Target, an Rrf2 family transcriptional regulator from the FCB group: MSTAFKLSEAVSIAIHSMMLITQSSSMINVIQISERLGASKHHVAKILQRLVKEDFLDSIRGPKGGFKLKKKASEITLYDIYKSIEGDLSPEYCVFESKLCPFDKCVMGVSGNKFTAEFVNYLKSETLDKYQNLK

Starting design, a 70-residue minibinder: DEELYRLYQNGILDIIIHFDLDIDDVVEMFSSKKTANKFVERKYKDPEDVKFYKENYEKLKKAAKELKNQ

In silico complex, binder last:
């Protein structure tokens, strides 16, 4: 089974981890996050390390420590998280990332990759507080 | 029990996250009790955290190796 879009595993872990942390009334640790996501403890740890370095999260050191948001959930967009992992998403980039394209017009886009622009606008419009009561 | 084992795992992952170490570095560090204890004494301020790492050295060493193998 496939979808029209696939985001990287790193972005998926980052966004879902931030949602889980946003929903938690207390601190949540790497083990709890990795078990909820069904993701590698190593991979989750590395993503959370980056989110701390990017100032999305505060952490408490120690074996009983965990994570909490450093900023208000209403101030963090999905695009902020995406950018911290993948960098800027430009509407002018080829969706195939191919240098073999022989054409002067993109067959996947109409005017500078309209789909990418709409996706970026969506990510920028979505803040974490919208997901605080999921499930 | 499983809750204690998760605590040991989180202790190892805490070192990786906050001190920018790889799992290989941590496994190597925990191959020597002296080296591991010295690191923990230098890096952790809370005496209860230091006590935890020192008193559970063998369990933490095992947890680190298992995390490496996944």
């Amino acid at each position: 089974m496939s979808t029209a879009f696939k985001l990287s595993e790193a972005v998926s872990i980052a966004i879902h981890s931030m949602m889980l942390i946003t929903q938690s009334s207390s601190m949540i640790n790497v083990i709890q996050i990795s078990e909820r996501l069904g993701a590698s403890k190593h991979h989750v740890a590395k993503i959370l390390q980056r989110l701390v370095k990017e100032d999305f999260l505060d952490s408490i050191r120690g074996p009983k420590g965990g994570f909490k948001l450093k900023k208000k959930a209403s101030e963090i967009t999905l695009y902020d998280i995406y950018k911290s992992i993948e960098g800027d998403l430009s509407p002018e980039y080829c969706v195939f990332e191919s240098k073999l394209c022989p054409f002067d017009k993109c067959v996947m886009g109409v005017s500078g990759n309209k789909f990418t622009a709409e996706f970026v606008n969506y990510l920028k419009s979505e803040t974490l507080d919208k997901y605080q009561n999921l499930k | 029990d499983e809750e204690l084992y998760r605590l040991y795992q989180n202790g190892i992952l805490d070192i990786i996250i906050h001190f920018d170490l790889d799992i290989d570095d941590v496994v190597e560090m925990f191959s020597s009790k002296k080296t591991a204890n010295k690191f923990v004494e230098r890096k952790y301020k809370d005496p209860e955290d230091v006590k935890f790492y020192k008193e559970n050295y063998e369990k933490l060493k095992k947890a680190a190796k298992e995390l490496k193998n996944q």

The site combines a helical surface, including target Val30, Ile31, Glu35, Lys41 and Ala45, with a loop running from Arg61 to Gly65. Binder helix 1 lies across both, supported by helices 2 and 4 and by loop residues. All structures and binding effects described here are computed, not measured.

## Mutant 1: Y53L/Q70Y

Y53L/Q70Y is predicted to weaken binding greatly relative to the start, which remains the running best. Binder Tyr53 in helix 4 rests against target Pro63, while the terminal Gln70 only grazes target Ser40, Lys41 and His42. The mutant cannot be placed reliably, and either the lost ring at 53 or the added bulk at 70 could be responsible.

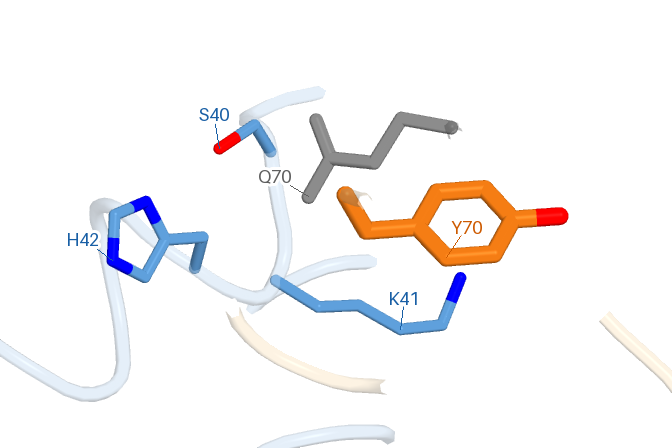
Q70Y near target Ser40, Lys41 and His42, with the old side chain gray, the new one orange and target residues blue. The close-ups each come from a single predicted structure, whose polar contacts are dashed; the description keeps to bonds found in a majority of the models.

## Mutant 2: I23Q/K68T

I23Q/K68T is expected to hurt badly and is dropped. Binder Ile23 in helix 2 contacts target His42, whereas Lys68 in helix 4 has no lasting partner. Making the contact at 23 polar is a plausible cause, although the mutant's binding mode is uncertain.

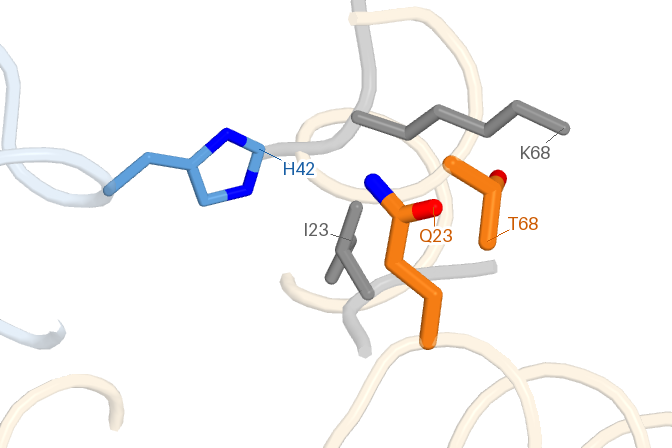
I23Q/K68T overlaid on the earlier pose, with target His42.

## Mutant 3: Q9E

Q9E leaves predicted binding about the same and is not kept. Glutamate preserves this helix 1 position's contacts with target Ile31 and Lys41 and adds a salt bridge to the lysine. Binder Asn10 meanwhile loses contact with Ile31, which may offset the gain.

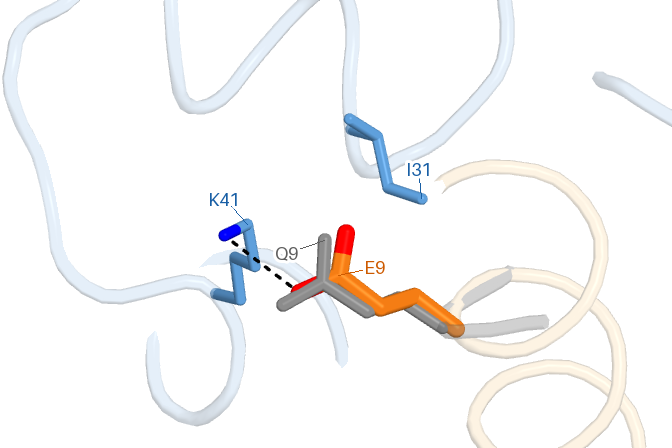
Q9E beside target Ile31 and Lys41.

## Mutant 4: N10L/Y44E

N10L/Y44E is predicted to destabilize the complex severely and is discarded. Binder Asn10 in helix 1 touches target Asn29 and Ile31 and hydrogen-bonds to the Pro63 backbone, while the binder's loop residue Tyr44 lies against target Arg61. Leucine's side chain cannot make that hydrogen bond and glutamate lacks the ring, but no dependable structure separates these explanations.

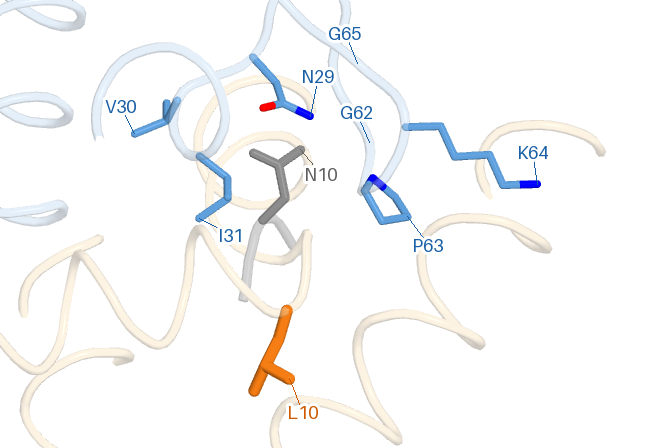
N10L overlaid on the earlier pose, between target Asn29 to Ile31 and Gly62 to Gly65.

## Mutant 5: I16V/F19P

With I16V/F19P, binding is predicted to weaken sharply, so the start stands. The backbone of binder Ile16 hydrogen-bonds to target Gln49, and Phe19, just past helix 1, meets target Arg61. Proline removes an aromatic surface and restricts the backbone, while valine shortens a helical side chain. Their new contacts are unresolved.

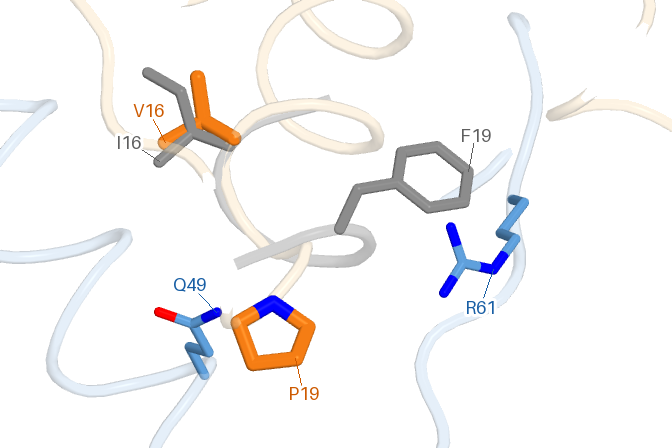
I16V/F19P with target Gln49 and Arg61.

## Mutant 6: Q9R

Q9R is expected to hurt and is set aside. Binder Gln9 lies against target Ile31 and Lys41. Arginine's placement is uncertain, but repulsion from the lysine would fit both this result and the tolerance of glutamate here.

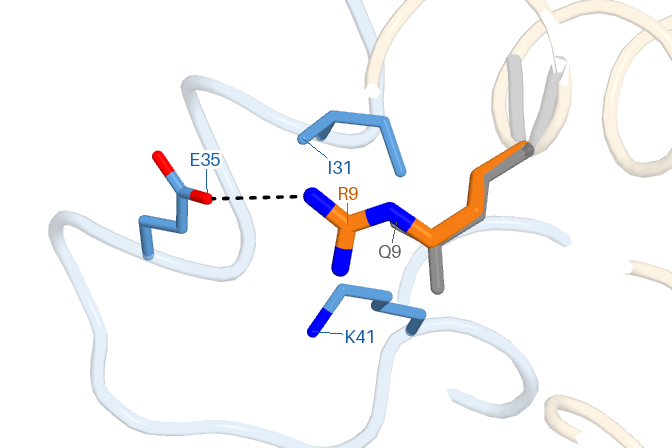
Q9R near target Ile31, Glu35 and Lys41.

## Mutant 7: L7F/F19V

L7F/F19V is predicted to weaken binding and is not retained. Binder Leu7 in helix 1 contacts target Pro63 and Lys64, and Phe19 meets Arg61 in the same target loop. No clear pose emerges, so crowding at 7 and reduced coverage at 19 both remain possible causes.

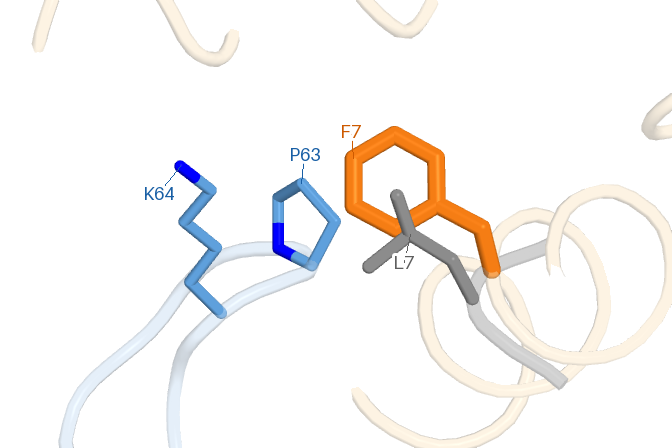
L7F beside target Pro63 and Lys64.

## Mutant 8: D49G

D49G is predicted to destabilize the complex, leaving the running best unchanged. Binder Asp49 touches target Pro63. Glycine removes that side chain and may loosen helix 4, although the mutant's geometry is too uncertain to confirm either explanation.

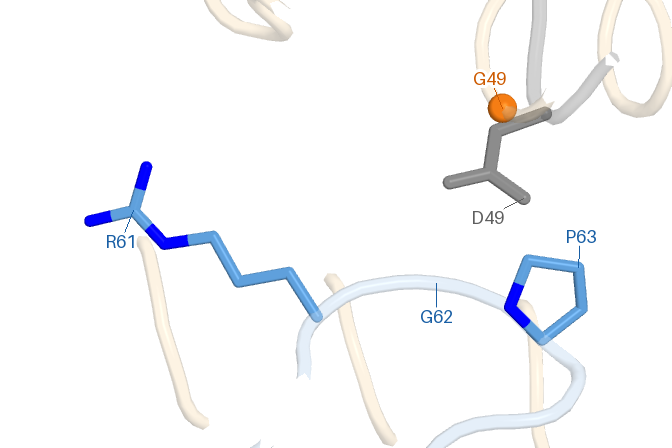
D49G near target Arg61, Gly62 and Pro63.

## Mutant 9: L7D/G11I

L7D/G11I is expected to hurt greatly and is rejected. Both helix 1 positions face target Pro63, Leu7 closely and Gly11 only marginally. Aspartate would put charge into a nonpolar contact, and isoleucine may be too large for the gap at 11. Without a reliable pose, neither can be singled out.

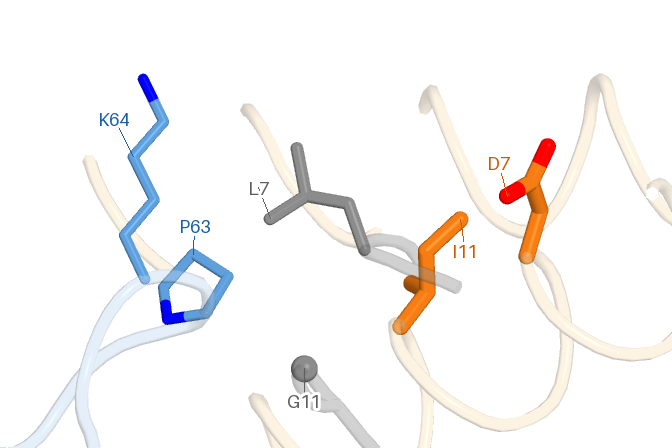
L7D/G11I overlaid on the earlier pose, with target Pro63 and Lys64.

## Mutant 10: S32D/D49F

S32D/D49F is expected to make little difference and is not carried forward. Binder loop position 32 has no steady target contact before or after. Phe49 spreads across target Arg61, Gly62 and Pro63, where aspartate reaches only the proline. Binder Asn10 gains contact with Pro63 and a hydrogen bond to the target Gly65 backbone but leaves Ile31, and binder Tyr53 leaves Pro63. These exchanges may cancel.

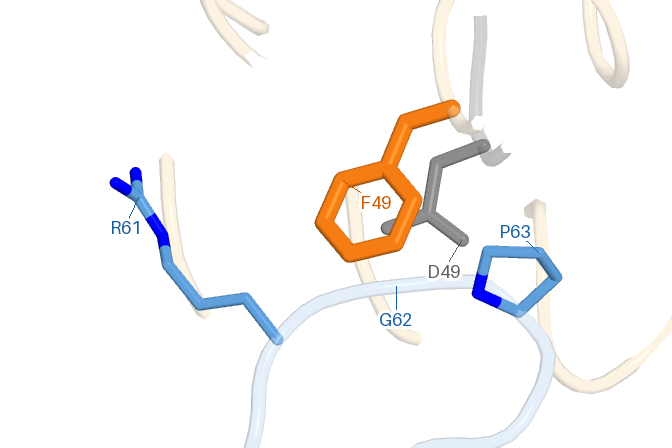
D49F beside target Arg61, Gly62 and Pro63.

## Mutant 11: I16V

I16V alone is predicted to strengthen binding and becomes the running best. The backbone hydrogen bond from this helix 1 position to target Gln49 persists, and binder Leu13 loses contact with target Lys41, so the contacts do not explain the gain. The result does point to F19P as the likely liability in mutant 5.

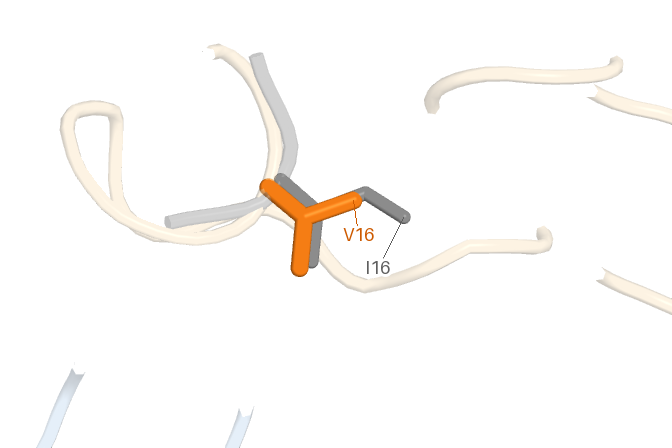
I16V, with no target residue near enough to be drawn.

## Mutant 12: L21K/P47K

Adding L21K/P47K is predicted to stabilize the complex, and both replacements join I16V in the running best. Binder loop position 21 only brushes target Gln49 as either residue, and position 47 has no persistent partner. Elsewhere, binder Leu13 gains target Lys41 and Ala45, Ile17 gains target Leu48, and His18 stops resting against target Ser59. Helix 1 may therefore seat better through an indirect effect, which cannot be assigned to either lysine.

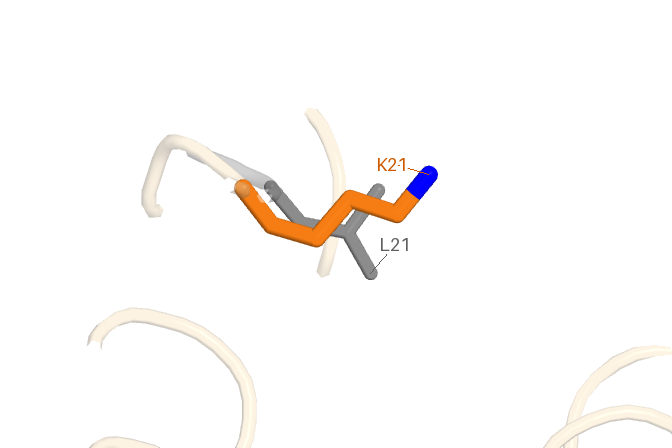
L21K, with no target residue within drawing range.

## Mutant 13: L7Y/I17Y

L7Y/I17Y is predicted to weaken binding drastically and is dropped. Binder Ile17 in helix 1 fits among target Val30, Ala45, Leu48 and Phe67, while Leu7 meets target Pro63 and Lys64. A large ring with a polar tip may suit neither location, particularly the hydrophobic pocket, but the mutant has no trustworthy pose.

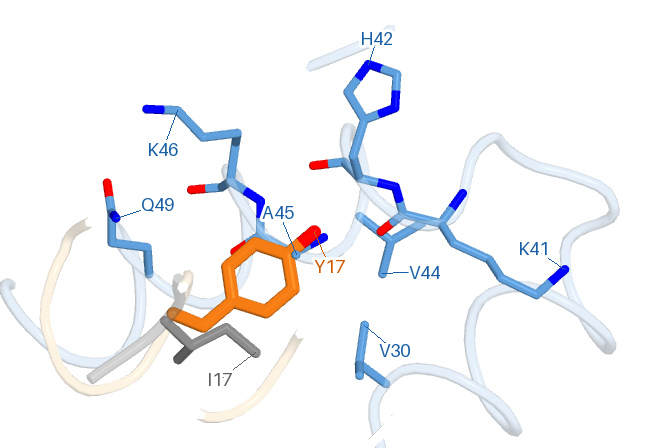
I17Y overlaid on the earlier pose, near target residues including Val30, Ala45 and Gln49.

## Mutant 14: R6S

R6S is expected to hurt severely, and the running best keeps its arginine. Binder Arg6 in helix 1 lies along target Ile31 and Glu35 and forms a salt bridge with the glutamate. The short, neutral serine scarcely reaches Ile31, suggesting that arginine's length, charge or both are important here.

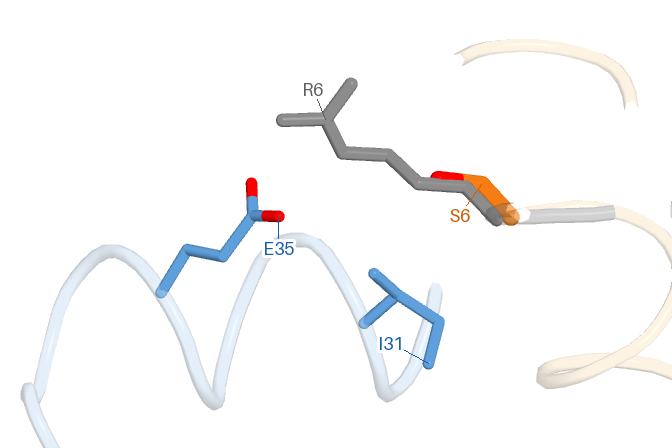
R6S beside target Ile31 and Glu35.

## Mutant 15: Q9D/D20W

Q9D/D20W is predicted to destabilize the complex greatly and is discarded. Tryptophan cannot keep the salt bridge between binder loop residue Asp20 and target Lys53. At 9, glutamate's earlier result suggests that negative charge is tolerated, though aspartate may be too short for target Ile31 and Lys41. The mutant's own contacts are undetermined.

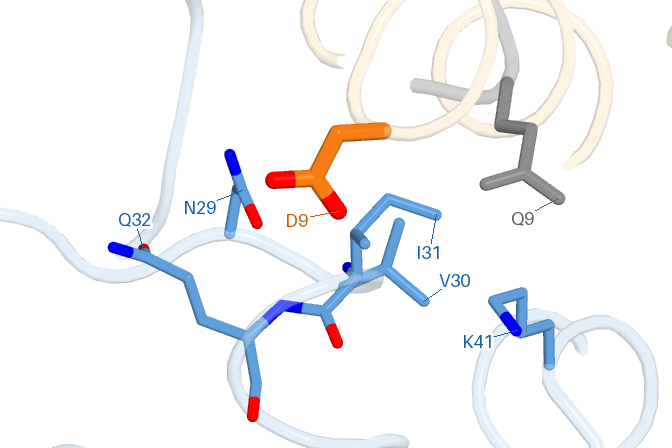
Q9D overlaid on the earlier pose, near target Asn29 to Gln32 and Lys41.

## Mutant 16: G11A/D49N

G11A/D49N is expected to help, and both replacements enter the running best. Binder Ala11 settles against target Pro63, which glycine hardly reaches, and Asn49 trades aspartate's Pro63 contact for a hydrogen bond to the target Arg61 backbone. A methyl group may fill a gap too small for isoleucine while also favoring the helix, but the two contributions are not separated.

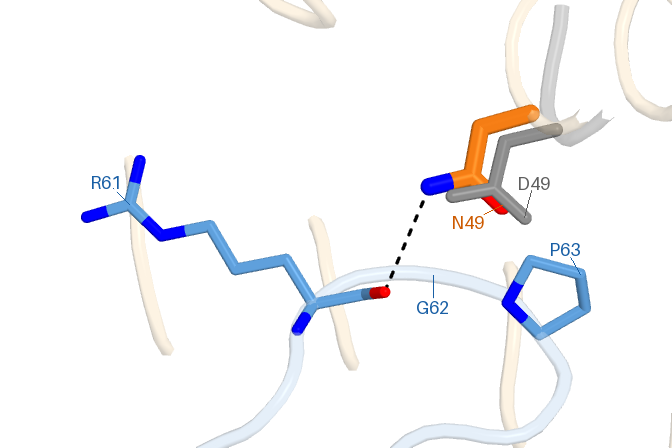
D49N with target Arg61, Gly62 and Pro63.

## Mutant 17: N10H/L67E

N10H/L67E is predicted to weaken binding greatly and is not kept. Binder His10 retains the hydrogen bond to the target Pro63 backbone but loses asparagine's bond to Gly65 and its contact with Ile31. In helix 4, Glu67 exchanges leucine's packing against target Lys41 for a salt bridge to it and a hydrogen bond to His42.

Helix 1 contacts also shift. Binder Leu7 leaves target Lys64, Leu13 swaps target Ala45 for Ile31, and the backbone bond to target Gln49 passes from Val16 to Ile17. The new polar contacts apparently do not compensate for the altered fit.

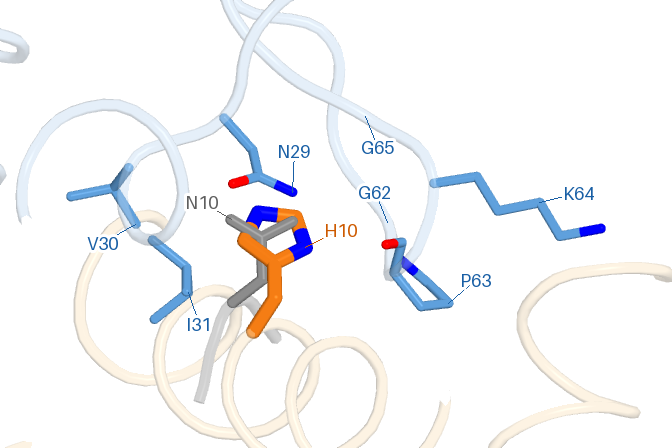
N10H between target Asn29 to Ile31 and Gly62 to Gly65.

## The resulting design

The overall best is mutant 16, carrying G11A/I16V/L21K/P47K/D49N: DEELYRLYQNAILDIVIHFDKDIDDVVEMFSSKKTANKFVERKYKDKENVKFYKENYEKLKKAAKELKNQ

It is predicted to bind far better than the start, and its interface is modelled with confidence.

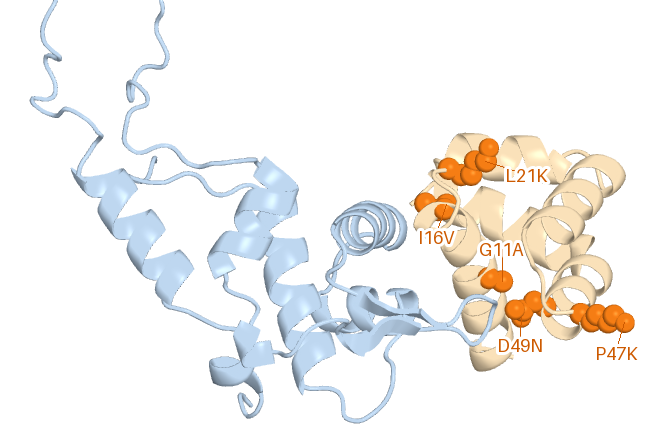
The whole final complex, with the target pale blue, the binder pale orange and side chains that differ from the start as orange spheres.

## What the target wants

The predictions favor an interface carried by binder helix 1. Toward the target's helices, they favor a long, positive Arg6 for target Glu35, glutamine or glutamate at 9 beside target Lys41, and aliphatic Leu13 and Ile17 on the hydrophobic patch around target Val30 and Ala45. Valine is preferred to isoleucine at 16. Beyond that helix, acidic Asp20 pairs with target Lys53, and nonpolar Ile23 and Leu67 meet target His42 and Lys41.

Around target Pro63, the favored binder offers Leu7, a small Ala11 and aromatic Phe52 and Tyr53. Its polar Asn10, Asp14 and Asn49 hydrogen-bond to the backbone of that target loop, while His18 and Phe19 flank target Arg61.

Single replacements argue against serine at binder position 6, arginine at 9 and glycine at 49. With less certainty, because they come in pairs, the predictions also disfavor aromatic or acidic residues at 7, leucine or histidine at 10, bulky replacements at 11, 17 or 20, polar residues at 23 or 67, and loss of the rings at 19, 44 or 53.